# Designing a minibinder against DNA polymerase III subunit chi

This site on DNA polymerase III subunit chi, from a Gammaproteobacteria bacterium, poses a mixed chemical problem. Exposed nonpolar rings lie among aspartates and loops with open backbone groups. A binder must cover the rings without stripping water from polar groups that it cannot then satisfy.

Target sequence: MNQDRKPRIDFYKLRNQSRSGIELFCCQLADKVVKMDKPVFVLTHDAVQSRQLDDFMWTFNDSSFVPHDIQDNDDNADTPVIIGHDIPERSRYLLINLTDMMPARLYGFERVAEIINDEPAVLHRGRQRYSNYRNDAYPLHYHEINP

Starting design, a 67-residue minibinder: MGFFERIALKLYKRGLKEFESTDDPKEKRKIAKRLLKQATAILDSGNYSPEVIELYNLAKYLLKETQ

Modelled complex:
């Protein structure tokens, strides 16, 4: 295990109150990172969320193509974006956390993206995670995303 | 063939199997849309081989058949 390397944590604060806004930003971020030739894992709450995001990621932008697959499908180790609700044994460059909890495992990833918006429950749970990362001395960065 | 195109082709081939094994018309249409997006991405990468053009035309046909 590579326990000496803490991932960089980036919080992205959106100026909306919708779940679809968070999912859209997730897709846009994954698109950018894939274009940098870096693999991405998107952590979801459960299989239902994974299927919903999988469908949305194909159609979020008619001009974009983000090759992705659901974690449980076969023969997808090379696929640039994997969506699932269990942290994989083989880490990727970027973990995008779409759950309201700290990811069960952080080591092995280079970066973790946290996405929050103005929805009160999302903001409250996100601030708790921010405090937890800070108290555990992760490299922590905060970005305000303007419309 | 580049890396992106290889991945797109792999996903396309699995999608065809899913299309054939799925009975739900709404799911068939979702898969057909996905197939078209995948074939379009291969074309947009500059691969206009007869094989890729056939995949694109197949995806268009399947989408029309499920609308």

All structures and binding effects here are inferred by computation rather than observed. Every swap is made in the binder, on the current lead, and the partners it touches belong to the target.

## Helix 1 across the rings and aspartates

The first variant combines Ala8 to Leu with Arg14 to Phe. Ala8 rests on target Phe65, while Arg14 forms a salt bridge with Asp69, lies against Asn73 and hydrogen-bonds to the Asp74 backbone. Introduce both swaps and what you get is a steep decline in predicted binding. No reliable pose emerges. Leucine may crowd Phe65, and phenylalanine cannot pair with an aspartate, but the two effects are inseparable here.

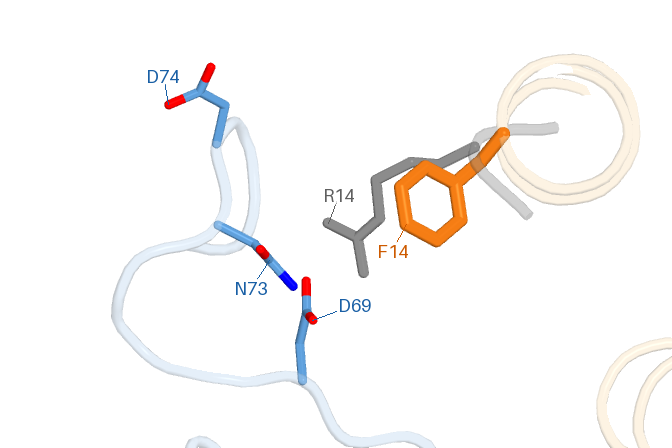
Arg14 to Phe, overlaid on the earlier pose near target Asp69, Asn73 and Asp74, with the old side chain gray, the new one orange and target residues blue. Only one of the repeated predictions is pictured each time, with dashes for its possible hydrogen bonds; the discussion ignores those that don't recur across predictions.

## Helix 2 and the Trp58 side

Binder Arg34 lies against target Trp58. Arg34 to Met: a worse binder, by prediction. The complex cannot be placed with confidence, which suggests that a long nonpolar chain is not all this position needs.

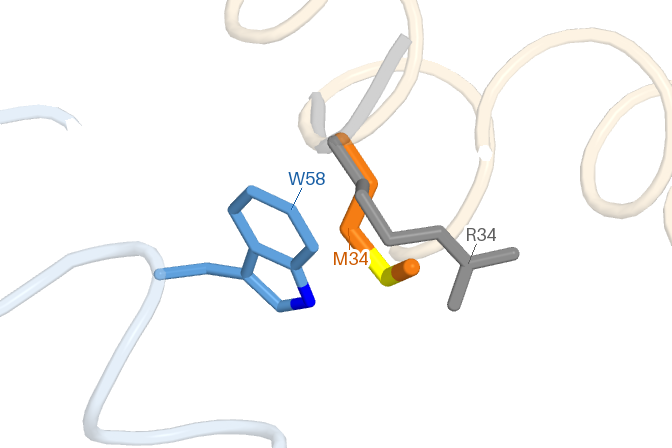
Arg34 to Met beside target Trp58.

Binder Ile31 has no lasting contact with the target. From what the model says, Ile31 to Leu likely enhances binding greatly. Leucine makes no lasting contact either, so the gain has no direct explanation at the interface. It generally suits helices better than isoleucine and may steady helix 2. This variant becomes the current lead.

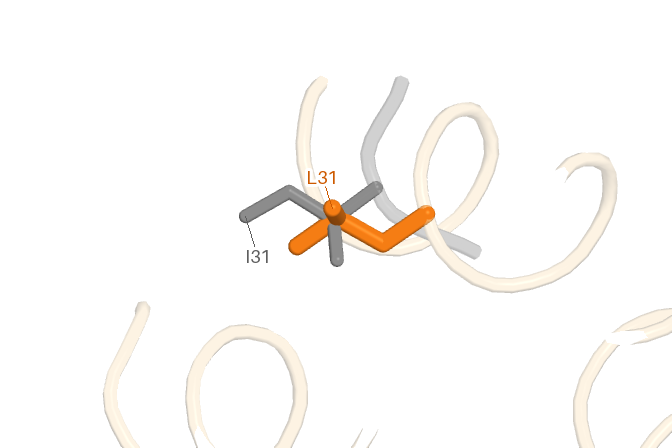
Ile31 to Leu, with no target residue near enough to draw.

In this lead, Arg34 both touches target Trp58 and forms a salt bridge with Asp55. Under Arg34 to Ser, predicted affinity goes down sharply. The model finds no convincing pose; serine is short and neutral, and presumably does neither job.

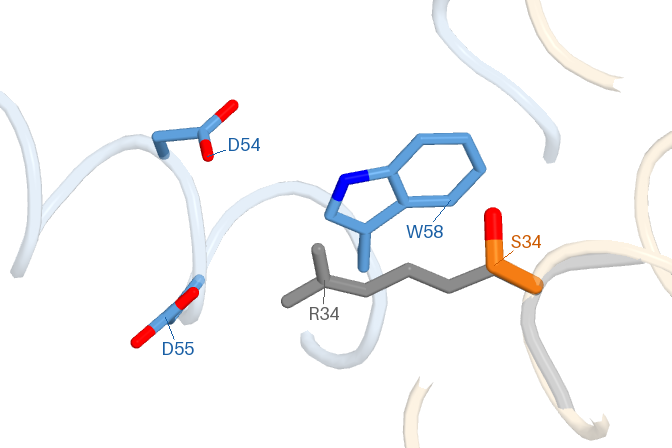
Arg34 to Ser, overlaid on the earlier pose near target Asp54, Asp55 and Trp58.

Next, Arg34 to Met is paired with Lys37 to Tyr. Arg34 has the same partners, while Lys37 leans on target Phe65 and hydrogen-bonds to the backbone of Trp58, Asn61 and Ser64. The prediction is a large regression from the current lead, with no trustworthy pose. Both swaps remove positive charge facing an acidic surface, though their shares of the loss are unclear.

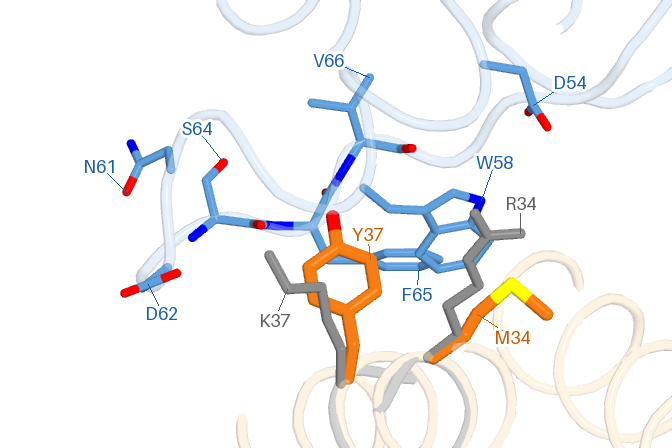
Lys37 to Tyr and Arg34 to Met, overlaid on the earlier pose near target Asp54, Trp58, Asn61, Asp62, Ser64, Phe65 and Val66.

## The start of helix 1

Binder Phe4 covers target Phe65 and Pro67. With Phe4 to Thr, the modelled interaction suffers. Threonine keeps Phe65 but loses Pro67, and binder Phe3 leaves target Asp78 as binder Arg6 gains a salt bridge to it. The small side chain probably covers too little nonpolar surface.

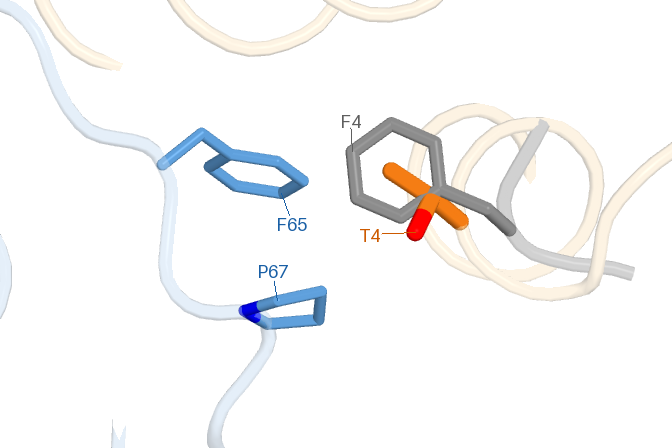
Phe4 to Thr beside target Phe65 and Pro67.

Another variant joins Phe4 to Val, at that same patch, with Lys10 to Glu. Lys10 forms salt bridges with target Asp75 and Asp78 and hydrogen-bonds to the Asp75 backbone. Introduce the pair and computed binding falls steeply, leaving the pose uncertain. Reduced ring coverage and repulsion from the aspartates could both contribute.

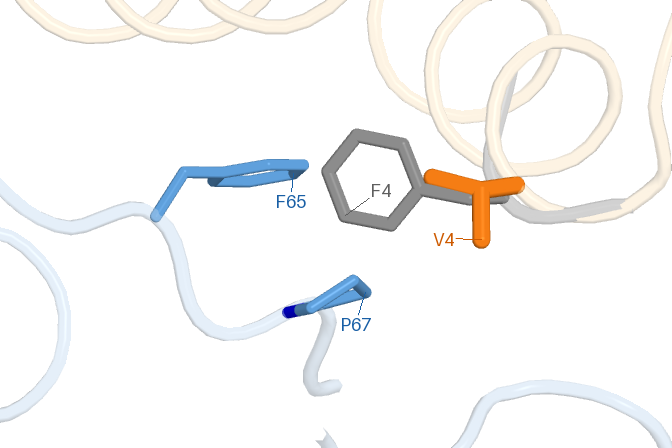
Phe4 to Val, overlaid on the earlier pose near target Phe65 and Pro67.

## The basic side chains

Return to Arg34, the partner of target Asp55 and Trp58. Arg34 to Lys: a much worse binder in the model. Yet lysine keeps both partners and adds a salt bridge to Asp54, while binder Phe4 and Leu11 gain packing. The cost may lie nearby, where binder Lys37 loses its Trp58 backbone bond and both it and Gln38 leave Phe65. Charge alone seems insufficient; arginine's flat guanidinium group may help seat the helix.

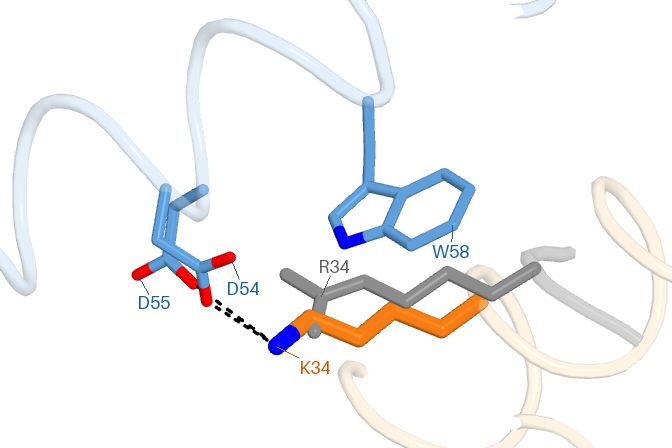
Arg34 to Lys beside target Asp54, Asp55 and Trp58.

Now take Arg14 to Gln with Lys37 to Pro. Arg14 engages target Asp69 and Asn73, and Lys37 engages Phe65 and the nearby backbone. From what the model says, the combination likely diminishes binding severely, and no dependable pose results. Glutamine cannot form a salt bridge and proline tends to break helices, so either could be responsible.

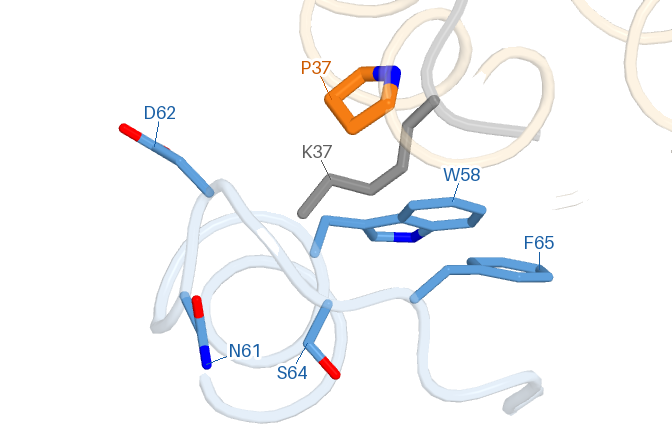
Lys37 to Pro, overlaid on the earlier pose near target Trp58, Asn61, Asp62, Ser64 and Phe65.

Lys37 to Tyr, taken alone, changes the residue that touches target Phe65 and bonds to the Trp58, Asn61 and Ser64 backbone. Under this swap, expected affinity drops a long way. Tyrosine lies against Trp58 and Phe65 and keeps the Asn61 and Ser64 bonds, but not the one to Trp58. Binder Ile7 and Arg14 gain contacts, while Lys10 loses its salt bridge to target Asp75. Lysine's charged tip can serve several backbone carbonyls at once, probably better than a hydroxyl can.

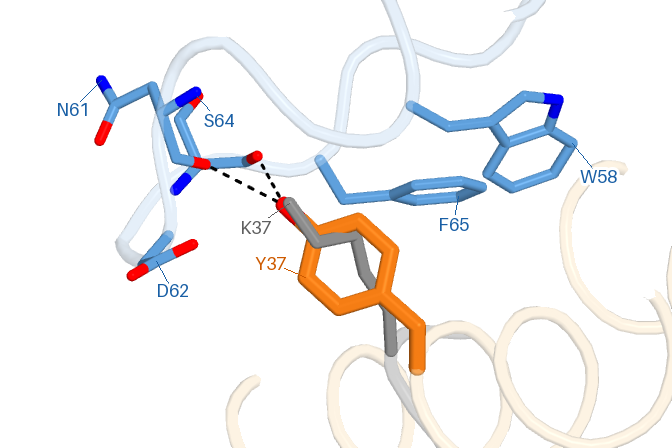
Lys37 to Tyr beside target Trp58, Asn61, Asp62, Ser64 and Phe65.

Arg34 to Met comes up alone again, now in the Leu31 lead, where the arginine meets target Asp55 as well as Trp58. The computed result is a large regression from the current lead, without a credible pose. Methionine offers neither the charge nor the flat tip that this spot appears to want.

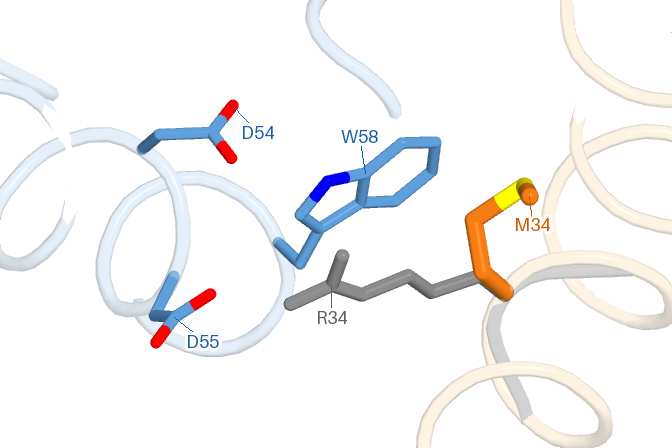
Arg34 to Met, overlaid on the earlier pose near target Asp54, Asp55 and Trp58.

Binder Arg14 pairs with target Asp69 and touches Asn73. With Arg14 to Glu, the predicted interaction suffers badly, and the placement becomes unreliable. A carboxylate facing an aspartate-rich loop likely turns attraction into repulsion.

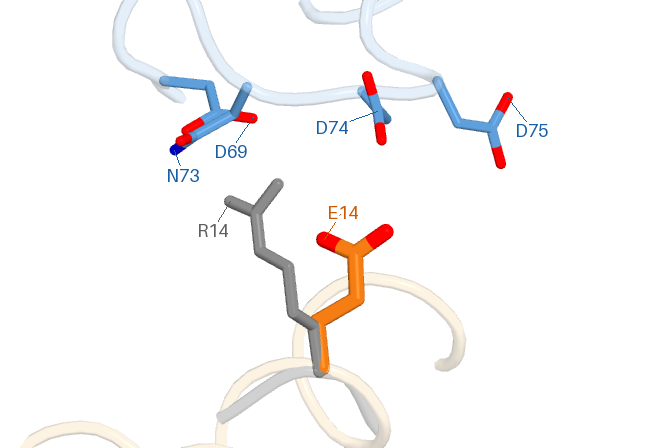
Arg14 to Glu, overlaid on the earlier pose near target Asp69, Asn73, Asp74 and Asp75.

## The nonpolar patch and its edges

In the current lead, binder Leu11 touches target Pro67. Introduce Leu11 to Met and what you get is an improvement in predicted binding. Methionine reaches Trp58, Phe65 and Pro67 together, probably because its flexible, unbranched chain fits among the rings. Binder Ile7 also gains target Pro67 and Lys10 settles against Asp75, although Arg14 leaves Asn73. This variant takes over as the current lead.

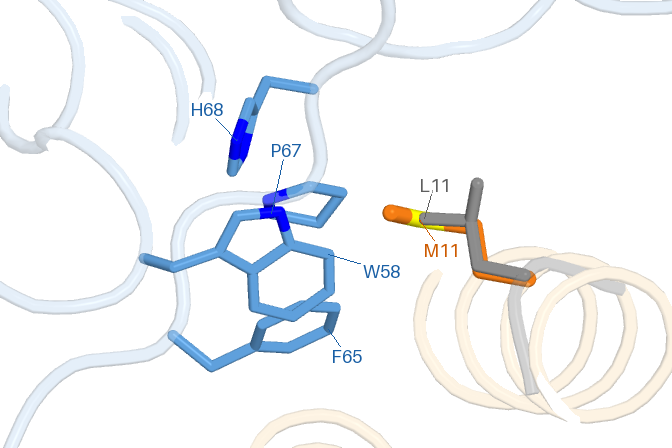
Leu11 to Met beside target Trp58, Phe65, Pro67 and His68.

Binder Phe3 rests on target Asp78. Phe3 to Leu: essentially no change in modelled binding. Leucine keeps that contact, while binder Ile7 loses target Pro67. An aromatic ring seems unnecessary here, and the lead retains Phe3.

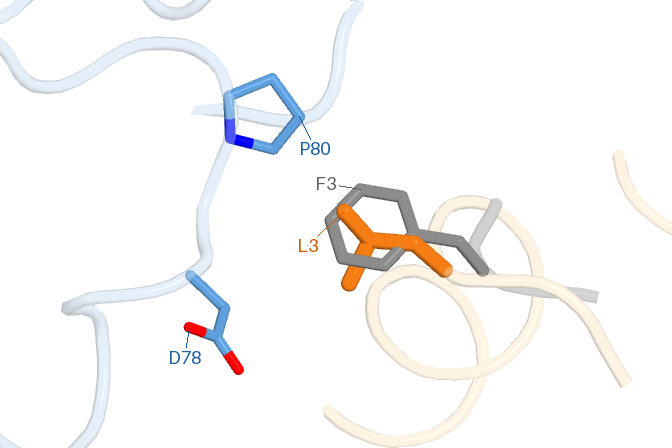
Phe3 to Leu beside target Asp78 and Pro80.

The next variant combines Lys10 to Arg with Arg34 to Lys. Lys10 engages both the side chain and backbone of target Asp75, and Arg34 meets Asp55 and Trp58. The model says the pair likely weakens binding greatly, and it yields no firm pose. Lys34 alone is very costly in the previous lead, so this says little about Arg10.

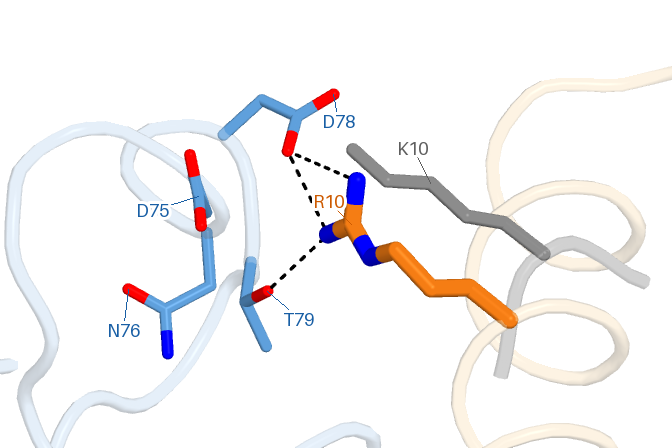
Lys10 to Arg beside target Asp75, Asn76, Asp78 and Thr79.

Binder Gln38 lies against target Trp58 and Phe65. Under Gln38 to Trp, predicted affinity goes down markedly. Tryptophan keeps only Trp58. In helix 1, Phe3 and Met11 gain contacts, but Ile7 leaves target Asp78 and Lys10 loses its packing and salt bridge with Asp75. The bulky indole may shift the whole binder.

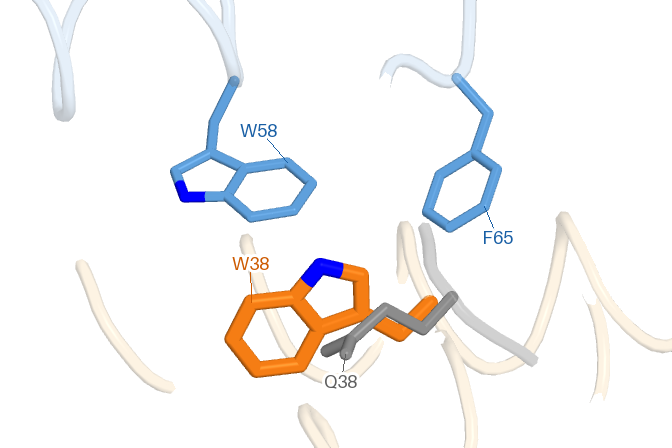
Gln38 to Trp beside target Trp58 and Phe65.

Phe3 to Val shortens the residue resting on target Asp78. The model reports about no change from the current lead, which stays in place. Valine has no persistent target contact, and binder Ile7 again loses target Pro67. Position 3 apparently contributes little.

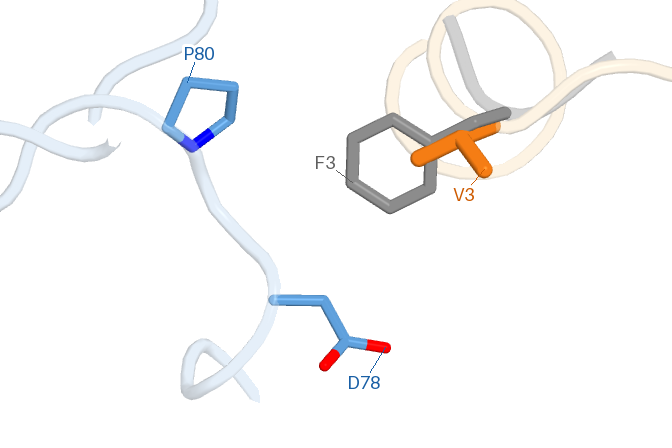
Phe3 to Val near target Asp78 and Pro80.

Glu27 to Gly is then paired with Arg34 to Glu. Glu27 has no regular target partner, whereas Arg34 meets Asp55 and Trp58. The computed interaction suffers heavily, with no well-defined pose. Glutamate likely repels Asp55, in line with the other losses at position 34, though glycine may also loosen the helix.

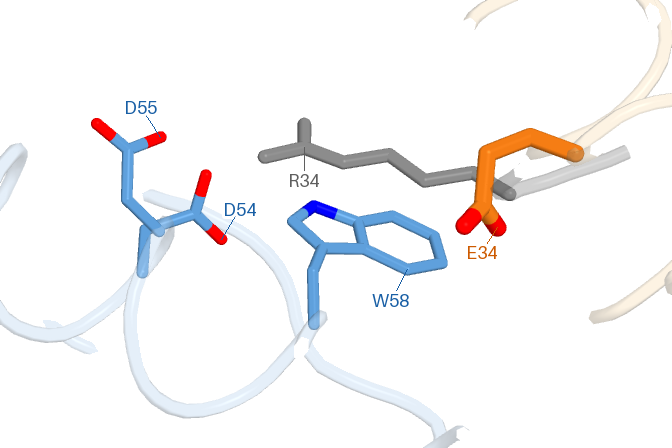
Arg34 to Glu, overlaid on the earlier pose near target Asp54, Asp55 and Trp58.

Consider Phe3 to Lys together with Gln38 to Val. Phe3 rests on target Asp78, and Gln38 on Trp58 and Phe65. Introduce both and predicted binding improves. Valine keeps both aromatic partners, lysine only grazes Asp78, and binder Ile7 loses target Pro67. A compact nonpolar group may suit the rings, and added positive charge may suit the acidic loop, but neither swap is tested alone. Both are carried forward.

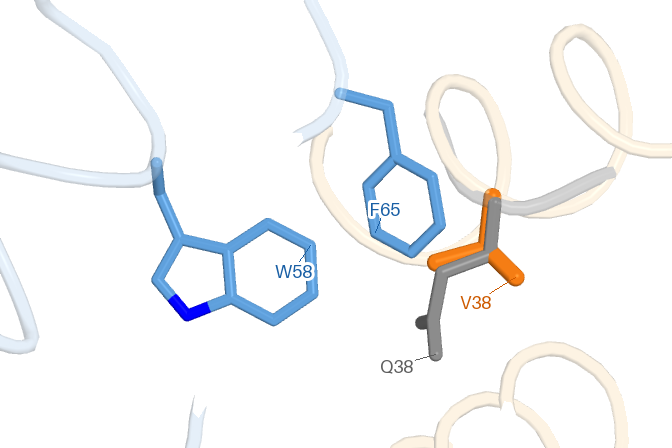
Gln38 to Val beside target Trp58 and Phe65.

## What this target asks of a binder

That last variant is the best overall. It carries Phe3 to Lys, Leu11 to Met, Ile31 to Leu and Gln38 to Val, has a confidently modelled interface, and is predicted to bind far better than the starting design.

Final sequence: MGKFERIALKMYKRGLKEFESTDDPKEKRKLAKRLLKVATAILDSGNYSPEVIELYNLAKYLLKETQ

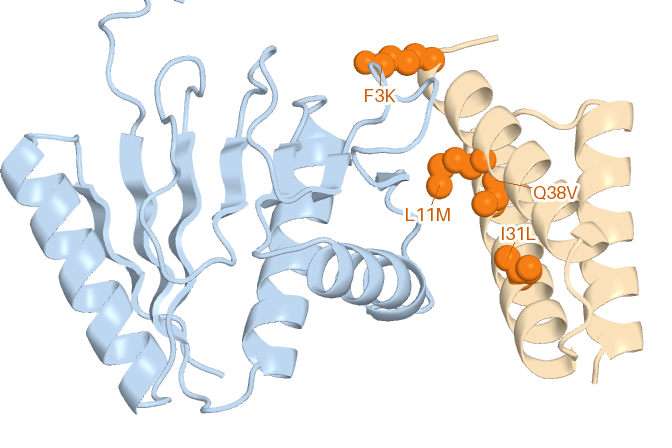
The final complex, with the target pale blue, the binder pale orange and side chains that differ from the start as orange spheres.

The predictions favor close nonpolar coverage of target Trp58, Phe65 and Pro67: a large ring at binder position 4, flexible methionine at 11 and a modest side chain at 38. Binder Ala8 and Ala41 also touch Phe65, though neither is tested alone. Away from the target, leucine is preferred to isoleucine at 31, while position 3 tolerates several side chains.

Around the rings, the predictions favor positive groups of particular shapes. Binder Arg34 meets target Asp55 and Trp58, Lys37 serves the backbone of Trp58, Asn61 and Ser64, and Arg14 pairs with Asp69. Binder Lys10 holds target Asp75 and Asp78, with Arg6 also reaching Asp78. The models argue against acids facing these aspartates, shrinking Phe4, placing bulky rings at 37 or 38, and replacing Arg34, even with lysine.